Antibody substitutions against a DNA polymerase ligase domain

The target is a DNA polymerase ligase N-terminal domain-containing protein from Actinoplanes.

Target sequence: MEPAFVLHDHRKPRPHFDLRLEEDGVLRSWAVPRGLPTDPARNRLAVAVPDHDLDHLTYTDADKSIADIGWWQEEDRNDKRIVFTLHGRDGSHRYALIHTDGVNWLLHRTKEQPR

Starting antibody Fv, with heavy and light chains each numbered sequentially: VH: QVQLVQSGAEVKKPGSSVKVSCKASGYKISSYSLHWVRQAPGQGLEWIGYINLKKKKIEYNQKFKDKATITADESTNTAYMELSSLRSEDTAVYYCARLRLPRDYWGQGTLVTVSS VL: DIQMTQSPSTLSASVGDRVTITCSASSSVDLLHWYQQKPGKAPKLLIYTGTMLASGVPARFSGSGSGTEFTLTISSLQPDDFATYYCHQFTNSQNTFGQGTKVEVK

Computed backbone of the complex, before any changes:
Amino acid sequence: MEPAFVLHDHRKPRPHFDLRLEEDGVLRSWAVPRGLPTDPARNRLAVAVPDHDLDHLTYTDADKSIADIGWWQEEDRNDKRIVFTLHGRDGSHRYALIHTDGVNWLLHRTKEQPR
Amino acid sequence: QVQLVQSGAEVKKPGSSVKVSCKASGYKISSYSLHWVRQAPGQGLEWIGYINLKKKKIEYNQKFKDKATITADESTNTAYMELSSLRSEDTAVYYCARLRLPRDYWGQGTLVTVSS
Amino acid sequence: DIQMTQSPSTLSASVGDRVTITCSASSSVDLLHWYQQKPGKAPKLLIYTGTMLASGVPARFSGSGSGTEFTLTISSLQPDDFATYYCHQFTNSQNTFGQGTKVEVK
Repeated sequence: MEPAFVLHDHRKPRPHFDLRLEEDGVLRSWAVPRGLPTDPARNRLAVAVPDHDLDHLTYTDADKSIADIGWWQEEDRNDKRIVFTLHGRDGSHRYALIHTDGVNWLLHRTKEQPR
Repeated sequence: QVQLVQSGAEVKKPGSSVKVSCKASGYKISSYSLHWVRQAPGQGLEWIGYINLKKKKIEYNQKFKDKATITADESTNTAYMELSSLRSEDTAVYYCARLRLPRDYWGQGTLVTVSS
Repeated sequence: DIQMTQSPSTLSASVGDRVTITCSASSSVDLLHWYQQKPGKAPKLLIYTGTMLASGVPARFSGSGSGTEFTLTISSLQPDDFATYYCHQFTNSQNTFGQGTKVEVK
């Protein structure tokens, strides 16, 4: 199974990104104001938001565009974190979403990356 | 296994109507939008519209807004497209499709022939 | 209402050739897909969002481009690749297909 992901670039109310991962028939979603991390030493905030239906994967409008899209692969999971690889337009990159408190998560780029 | 099975071919006279069915299995039609696409003989693909049951939204290509009516029945997991006021140029194969990335699923097509 | 124009309309090629098909949009598109269709069959998704290979598609197929200009490339044409190819956009709830490019035996 190749579950889909999308990274939306959303301009309202202020510029931010939304990371959406297909799981269990919905798009599980996080607002990531600064986008995906590029530096393993600098995590980024991810705020859990309500799930979207699967058609939202390809949704666009004047204020929302697709920054990246493809499929994702779970590498590891426990009650606090999901380690996963995004297979997107410019290659594959590995991340972790780490639950901290309430709706707040950290989005971490792992030091080890797929080739 | 996701499958879309369409109703059989139809031969119709000009001015009549036809209703094509698309029964889904392996998923709930409320989970994804379902699209309708036609292809006249020897011609390219034309998008007709889609239905999204969860959002209660139906969108049409403007060309087909007064020609096609898209509906669905969740209890039978079946989508429908009705074509009205048929003309000879409506002769085509009509497909239903779940256009979901990274893999789509298409029905086998329903030939509608409009002839006097 | 975004118009999609493919070039060429018909292309004659031999097994082993590098084949290039282009698609031009009347305005910028985010979601450009490529489909393959053989006679009597439903279309098959090859490339989504410009560059991503669909599930089960051989690596000889590739997509490139962005904005208004997109290219489908078959690096070494195989007998199974003689077919008609369509570009397709899905922007703002509207869908548009290109007119198609038939790839036929030289």

All structures and binding outcomes here are computed predictions, not measurements.

In what direction, if any, does light D30->P move binding? Predicted binding stays about level, so the starting design remains the parent sequence. The aspartate's backbone hydrogen-bonds to target R89, whereas proline only grazes target T60 and R89. Heavy K54 also leaves target D53, but these losses appear to cost little.

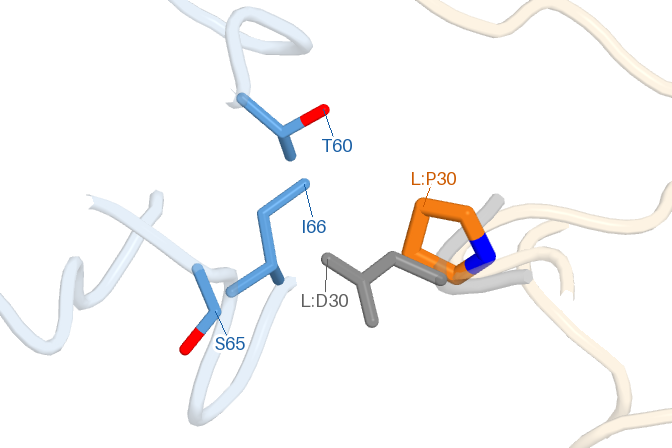
Light D30->P near target T60, S65 and I66, with the old side chain gray, the new one orange and target residues blue. These views use one predicted model apiece and draw its polar contacts as dashes; the text follows the consensus of the predictions, so the two can differ.

Does heavy S31->L/light Y48->N gain or lose affinity? It loses a great deal of predicted affinity and is dropped. In the parent sequence, heavy S31 brushes target L54 and light Y48 rests against target G70. The new design yields no reliable model of the complex, and the two substitutions' effects cannot be separated.

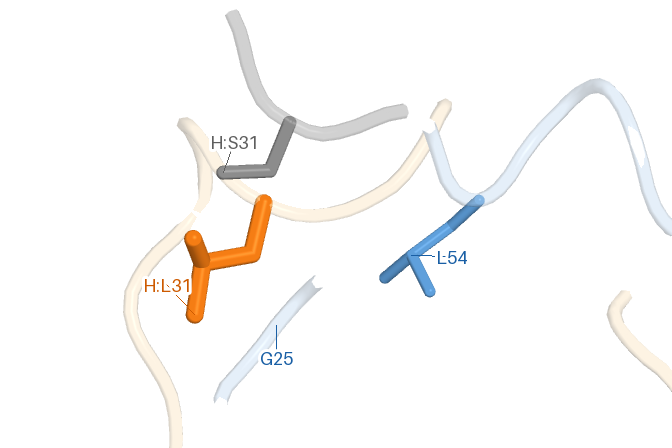
Heavy S31->L near target G25 and L54.

Does heavy R100->H bind more tightly than the parent sequence? Yes, it is predicted to bind far more tightly, and it becomes the parent sequence. Arginine at this CDR-H3 position hardly reaches target L54, while histidine hydrogen-bonds to target E22 and packs against target L57. A compact polar ring plausibly suits a spot where an acid lies beside leucines.

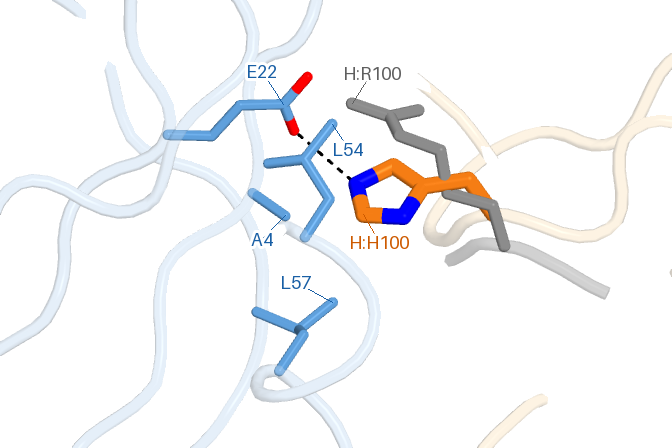
Heavy R100->H among target A4, E22, L54 and L57.

Is heavy L101->T/light T49->S worse at binding? Yes, far worse in the prediction, and it is discarded. Heavy L101 normally meets target L57, while light T49 lies against target I69 and bonds through its backbone to target R89. Both replacements remove nonpolar surface, which may matter, but no dependable structure emerges to show it.

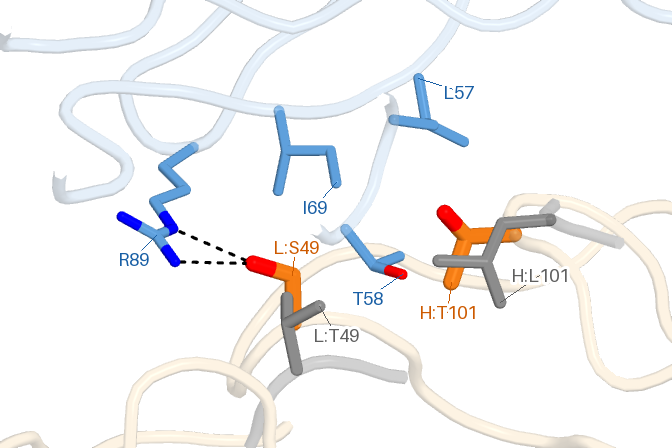
Heavy L101->T/light T49->S with target L57, T58, I69 and R89.

Does heavy N52->S give the target a stronger partner? No, the prediction is a weaker one, so asparagine stays. Both side chains hydrogen-bond to target D55 from CDR-H2, leaving the difference unexplained by the contacts.

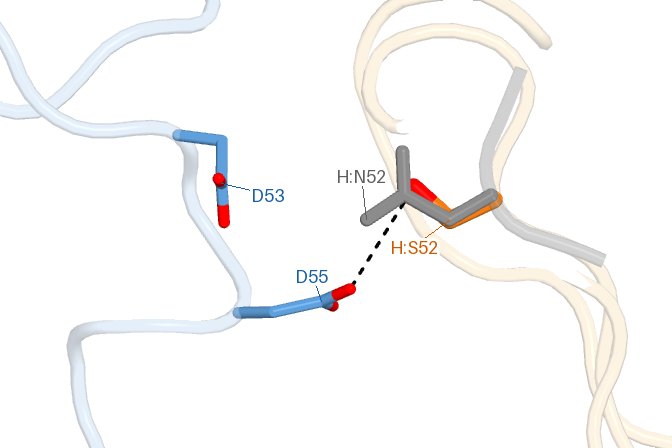
Heavy N52->S beside target D53 and D55.

Which binds more strongly, light T51->V or the parent sequence? Neither; they look equivalent in the prediction, and threonine stays. Valine turns a glancing touch on target R89 into packing. Heavy K54 also bonds to the backbone of target G25, and heavy H100 settles against target E22. Extra contacts need not improve a design.

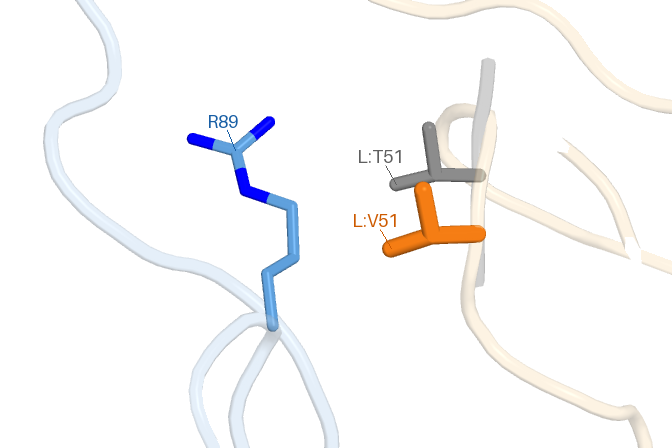
Light T51->V beside target R89.

Which way, if any, does heavy Y32->T/light Y48->A shift binding? Sharply downward, as computed, so neither is kept. Heavy T32 still meets target L54 but exchanges the tyrosine's contacts with target E22 for a hydrogen bond to target D55. Light A48 loses target G70, and heavy P102 and light S55 lose target E2. Gains elsewhere, including light M52 against target G70 and W71, apparently do not compensate. Either substitution could be responsible.

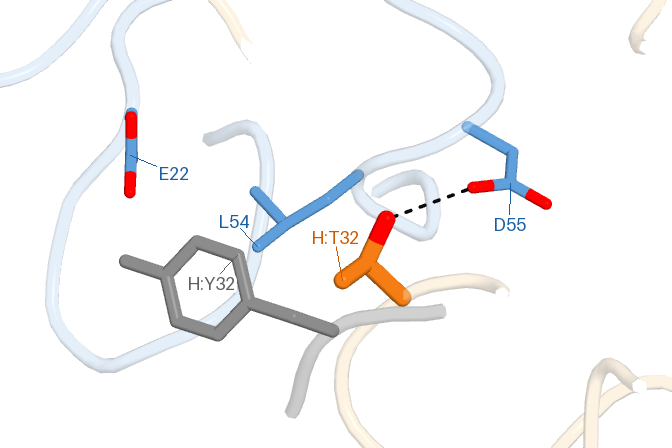
Heavy Y32->T with target E22, L54 and D55.

Is affinity gained or lost with light M52->I? Predicted affinity is lost, so methionine stays. Both CDR-L2 residues lie against target G88 and R89, but light Y48 now loses target G70 and light S55 loses target E2, even as other contacts form. Branched isoleucine may fit this surface less comfortably than flexible methionine.

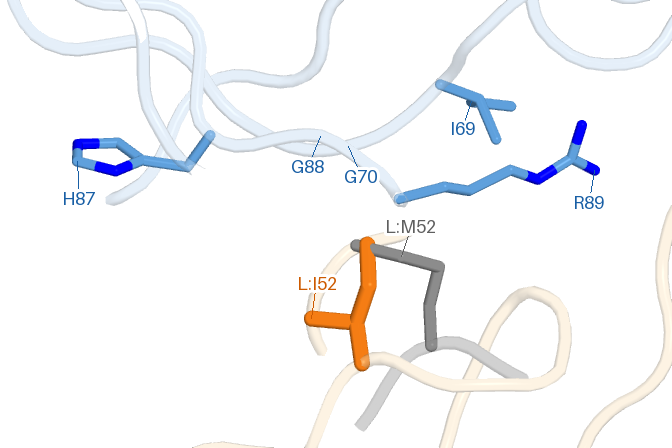
Light M52->I with target I69, G70, H87, G88 and R89.

Does light T49->E tighten binding? No; modelled binding is much weaker, and the design is set aside. Threonine contacts target I69 and R89, while the glutamate design cannot be placed on the target with confidence. A nearby arginine might seem to invite an acid, but a longer, charged side chain probably sits poorly against the isoleucine.

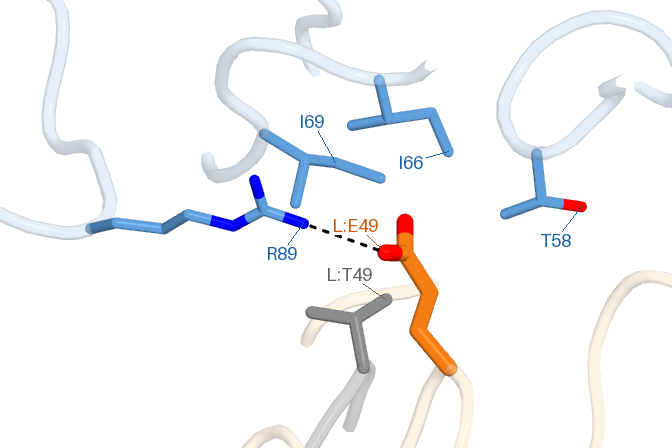
Light T49->E near target T58, I66, I69 and R89.

Is heavy S33->H a poorer binder than the parent sequence? Yes, it is predicted to be poorer, and serine stays. Histidine preserves the hydrogen bond to target D55 and adds packing there. Despite other gains, the salt bridge from heavy K55 to target D53 disappears, as does packing of heavy H100 on target L57 and light Y48 on target G70. The larger ring may shift the surrounding interface.

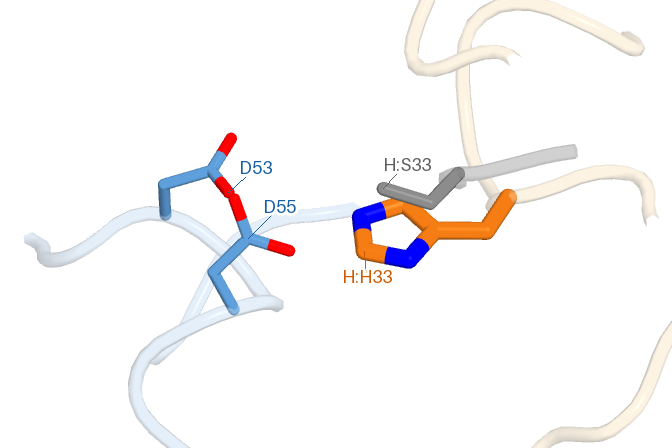
Heavy S33->H beside target D53 and D55.

Would heavy Y32->R make a stronger partner for the target? No, a far weaker one by prediction, and it is rejected. Arginine keeps the contact with target L54 and replaces tyrosine's hydrogen bond and packing at target E22 with a salt bridge. Meanwhile heavy H100 loses its hydrogen bond to that glutamate, suggesting that the two compete.

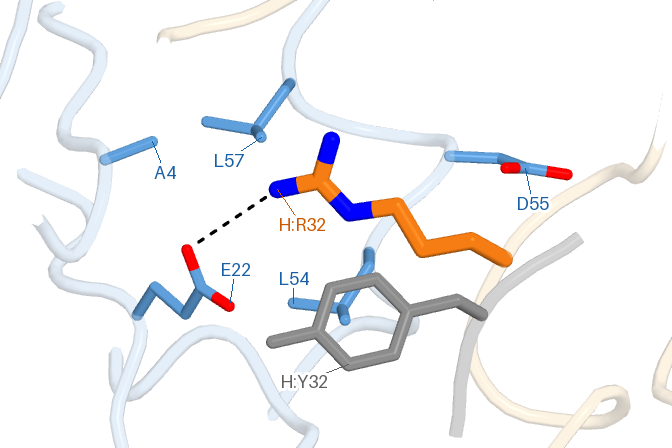
Heavy Y32->R among target A4, E22, L54, D55 and L57.

How does heavy Y32->L rank against the parent sequence? Their computed binding is comparable, so tyrosine stays. Leucine gives up target E22 but packs against target L54 and D55. Heavy S33 gains a backbone bond to target D55, while heavy H100 loses target L57. Uncharged bulk therefore seems more important at this CDR-H1 position than tyrosine's hydroxyl.

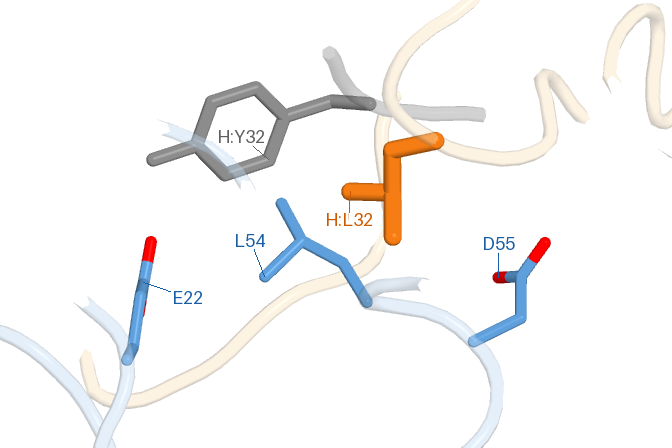
Heavy Y32->L with target E22, L54 and D55.

In what direction, if any, does heavy H100->R/light N92->Q take binding? Steeply downward in the prediction, leaving the parent sequence unchanged. Arginine forms a salt bridge with target E22 but lacks histidine's packing on target L57. In CDR-L3, glutamine keeps the bond to the backbone of target T60 but loses packing on target Y59. The earlier gain from histidine alone implicates the reversal, though glutamine may contribute.

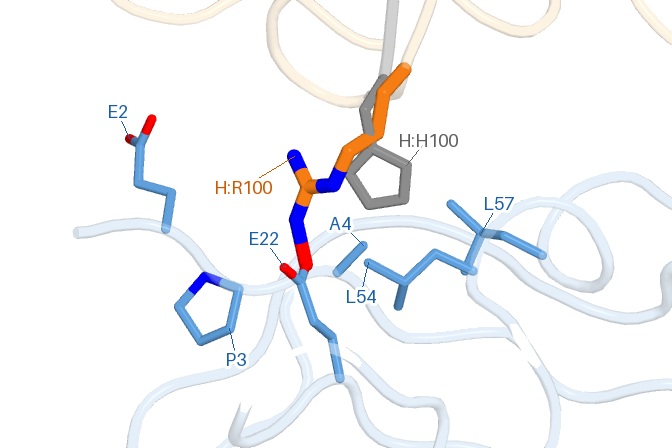
Heavy H100->R among target E2, P3, A4, E22, L54 and L57.

Does light L31->S gain or lose affinity? Neither; predicted affinity is roughly conserved, and leucine stays. Leucine rests on target T58, whereas serine only skims target T58 and I66. Heavy H100 also loses target L57, but new packing of heavy L101 on target I69 and light D30 on target T60 may offset these losses.

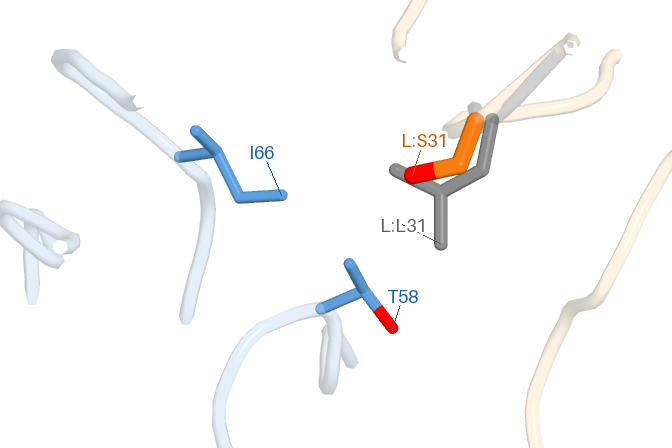
Light L31->S near target T58 and I66.

Does light D30->Q/light T51->N bind more tightly than the parent sequence? Yes, tighter binding is predicted, and both substitutions are carried forward. In CDR-L1, glutamine trades aspartate's hydrogen bond to target T60 for packing on target S65, a bond to the backbone of target I66, and a bond from its own backbone to target R89. In CDR-L2, asparagine packs against target R89 and bonds to its backbone, where threonine hardly made contact. Neutral amides seem well suited to this exposed backbone, though neither can be credited alone.

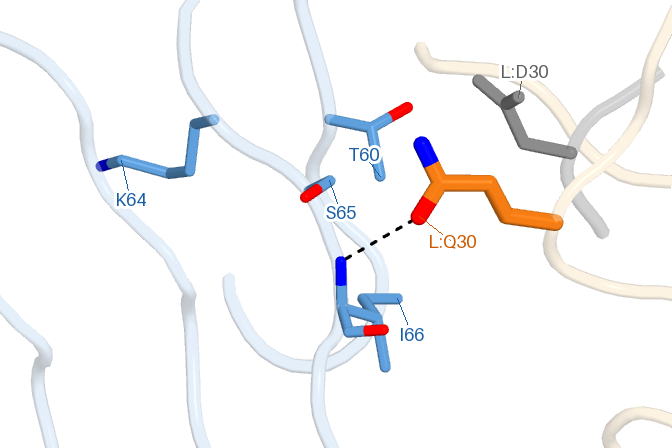
Light D30->Q with target T60, K64, S65 and I66.

Is light A54->H worse at binding than this new parent sequence? No, it is predicted to be better, and it is kept. Neither alanine nor histidine makes a lasting target contact here, so any effect is presumably indirect. Light T49 gains a hydrogen bond to target R89 and light N92 gains a backbone-to-backbone bond with target T58, while heavy K55 loses its salt bridge to target D53.

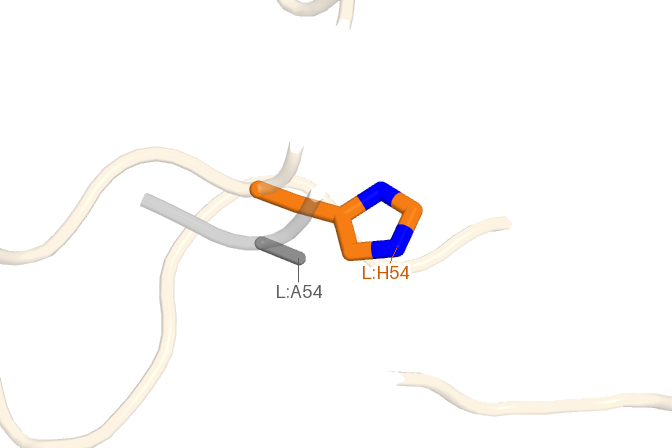
Light A54->H, with no target residue close enough to be drawn.

The best design overall carries heavy R100->H/light D30->Q/light T51->N/light A54->H. It is predicted to bind far better than the start, with a confidently modelled interface.

Final sequence: VH: QVQLVQSGAEVKKPGSSVKVSCKASGYKISSYSLHWVRQAPGQGLEWIGYINLKKKKIEYNQKFKDKATITADESTNTAYMELSSLRSEDTAVYYCARLHLPRDYWGQGTLVTVSS VL: DIQMTQSPSTLSASVGDRVTITCSASSSVQLLHWYQQKPGKAPKLLIYTGNMLHSGVPARFSGSGSGTEFTLTISSLQPDDFATYYCHQFTNSQNTFGQGTKVEVK

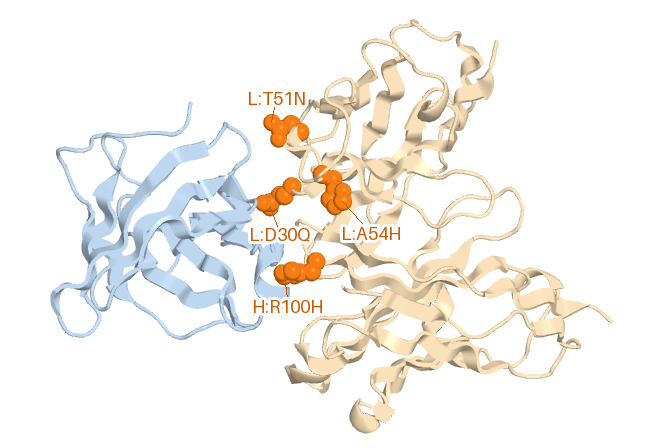
The whole final complex, with the target pale blue, the binder pale orange and side chains that differ from the start as orange spheres.

What, then, does this target want from a binder? On the heavy chain, the predictions favor histidine at 100 and a bulky uncharged residue, tyrosine or leucine, at 32, facing the patch around target E22 and L54. They also favor a small serine at 33 and asparagine at 52, both hydrogen-bonding to target D55.

On the light chain, they favor threonine at 49 against target I69, flexible methionine at 52 over target G88 and R89, and glutamine at 30 together with asparagine at 51 to engage the target's backbone. Histidine at 54 helps without steady contact, while position 31 tolerates serine.

The predictions argue against arginine at heavy 32 or 100, even when it forms a salt bridge, and against histidine at heavy 33, serine at heavy 52, glutamate at light 49 and isoleucine at light 52. On this surface, they appear to reward fit and well-placed hydrogen bonds more than simply pairing opposite charges.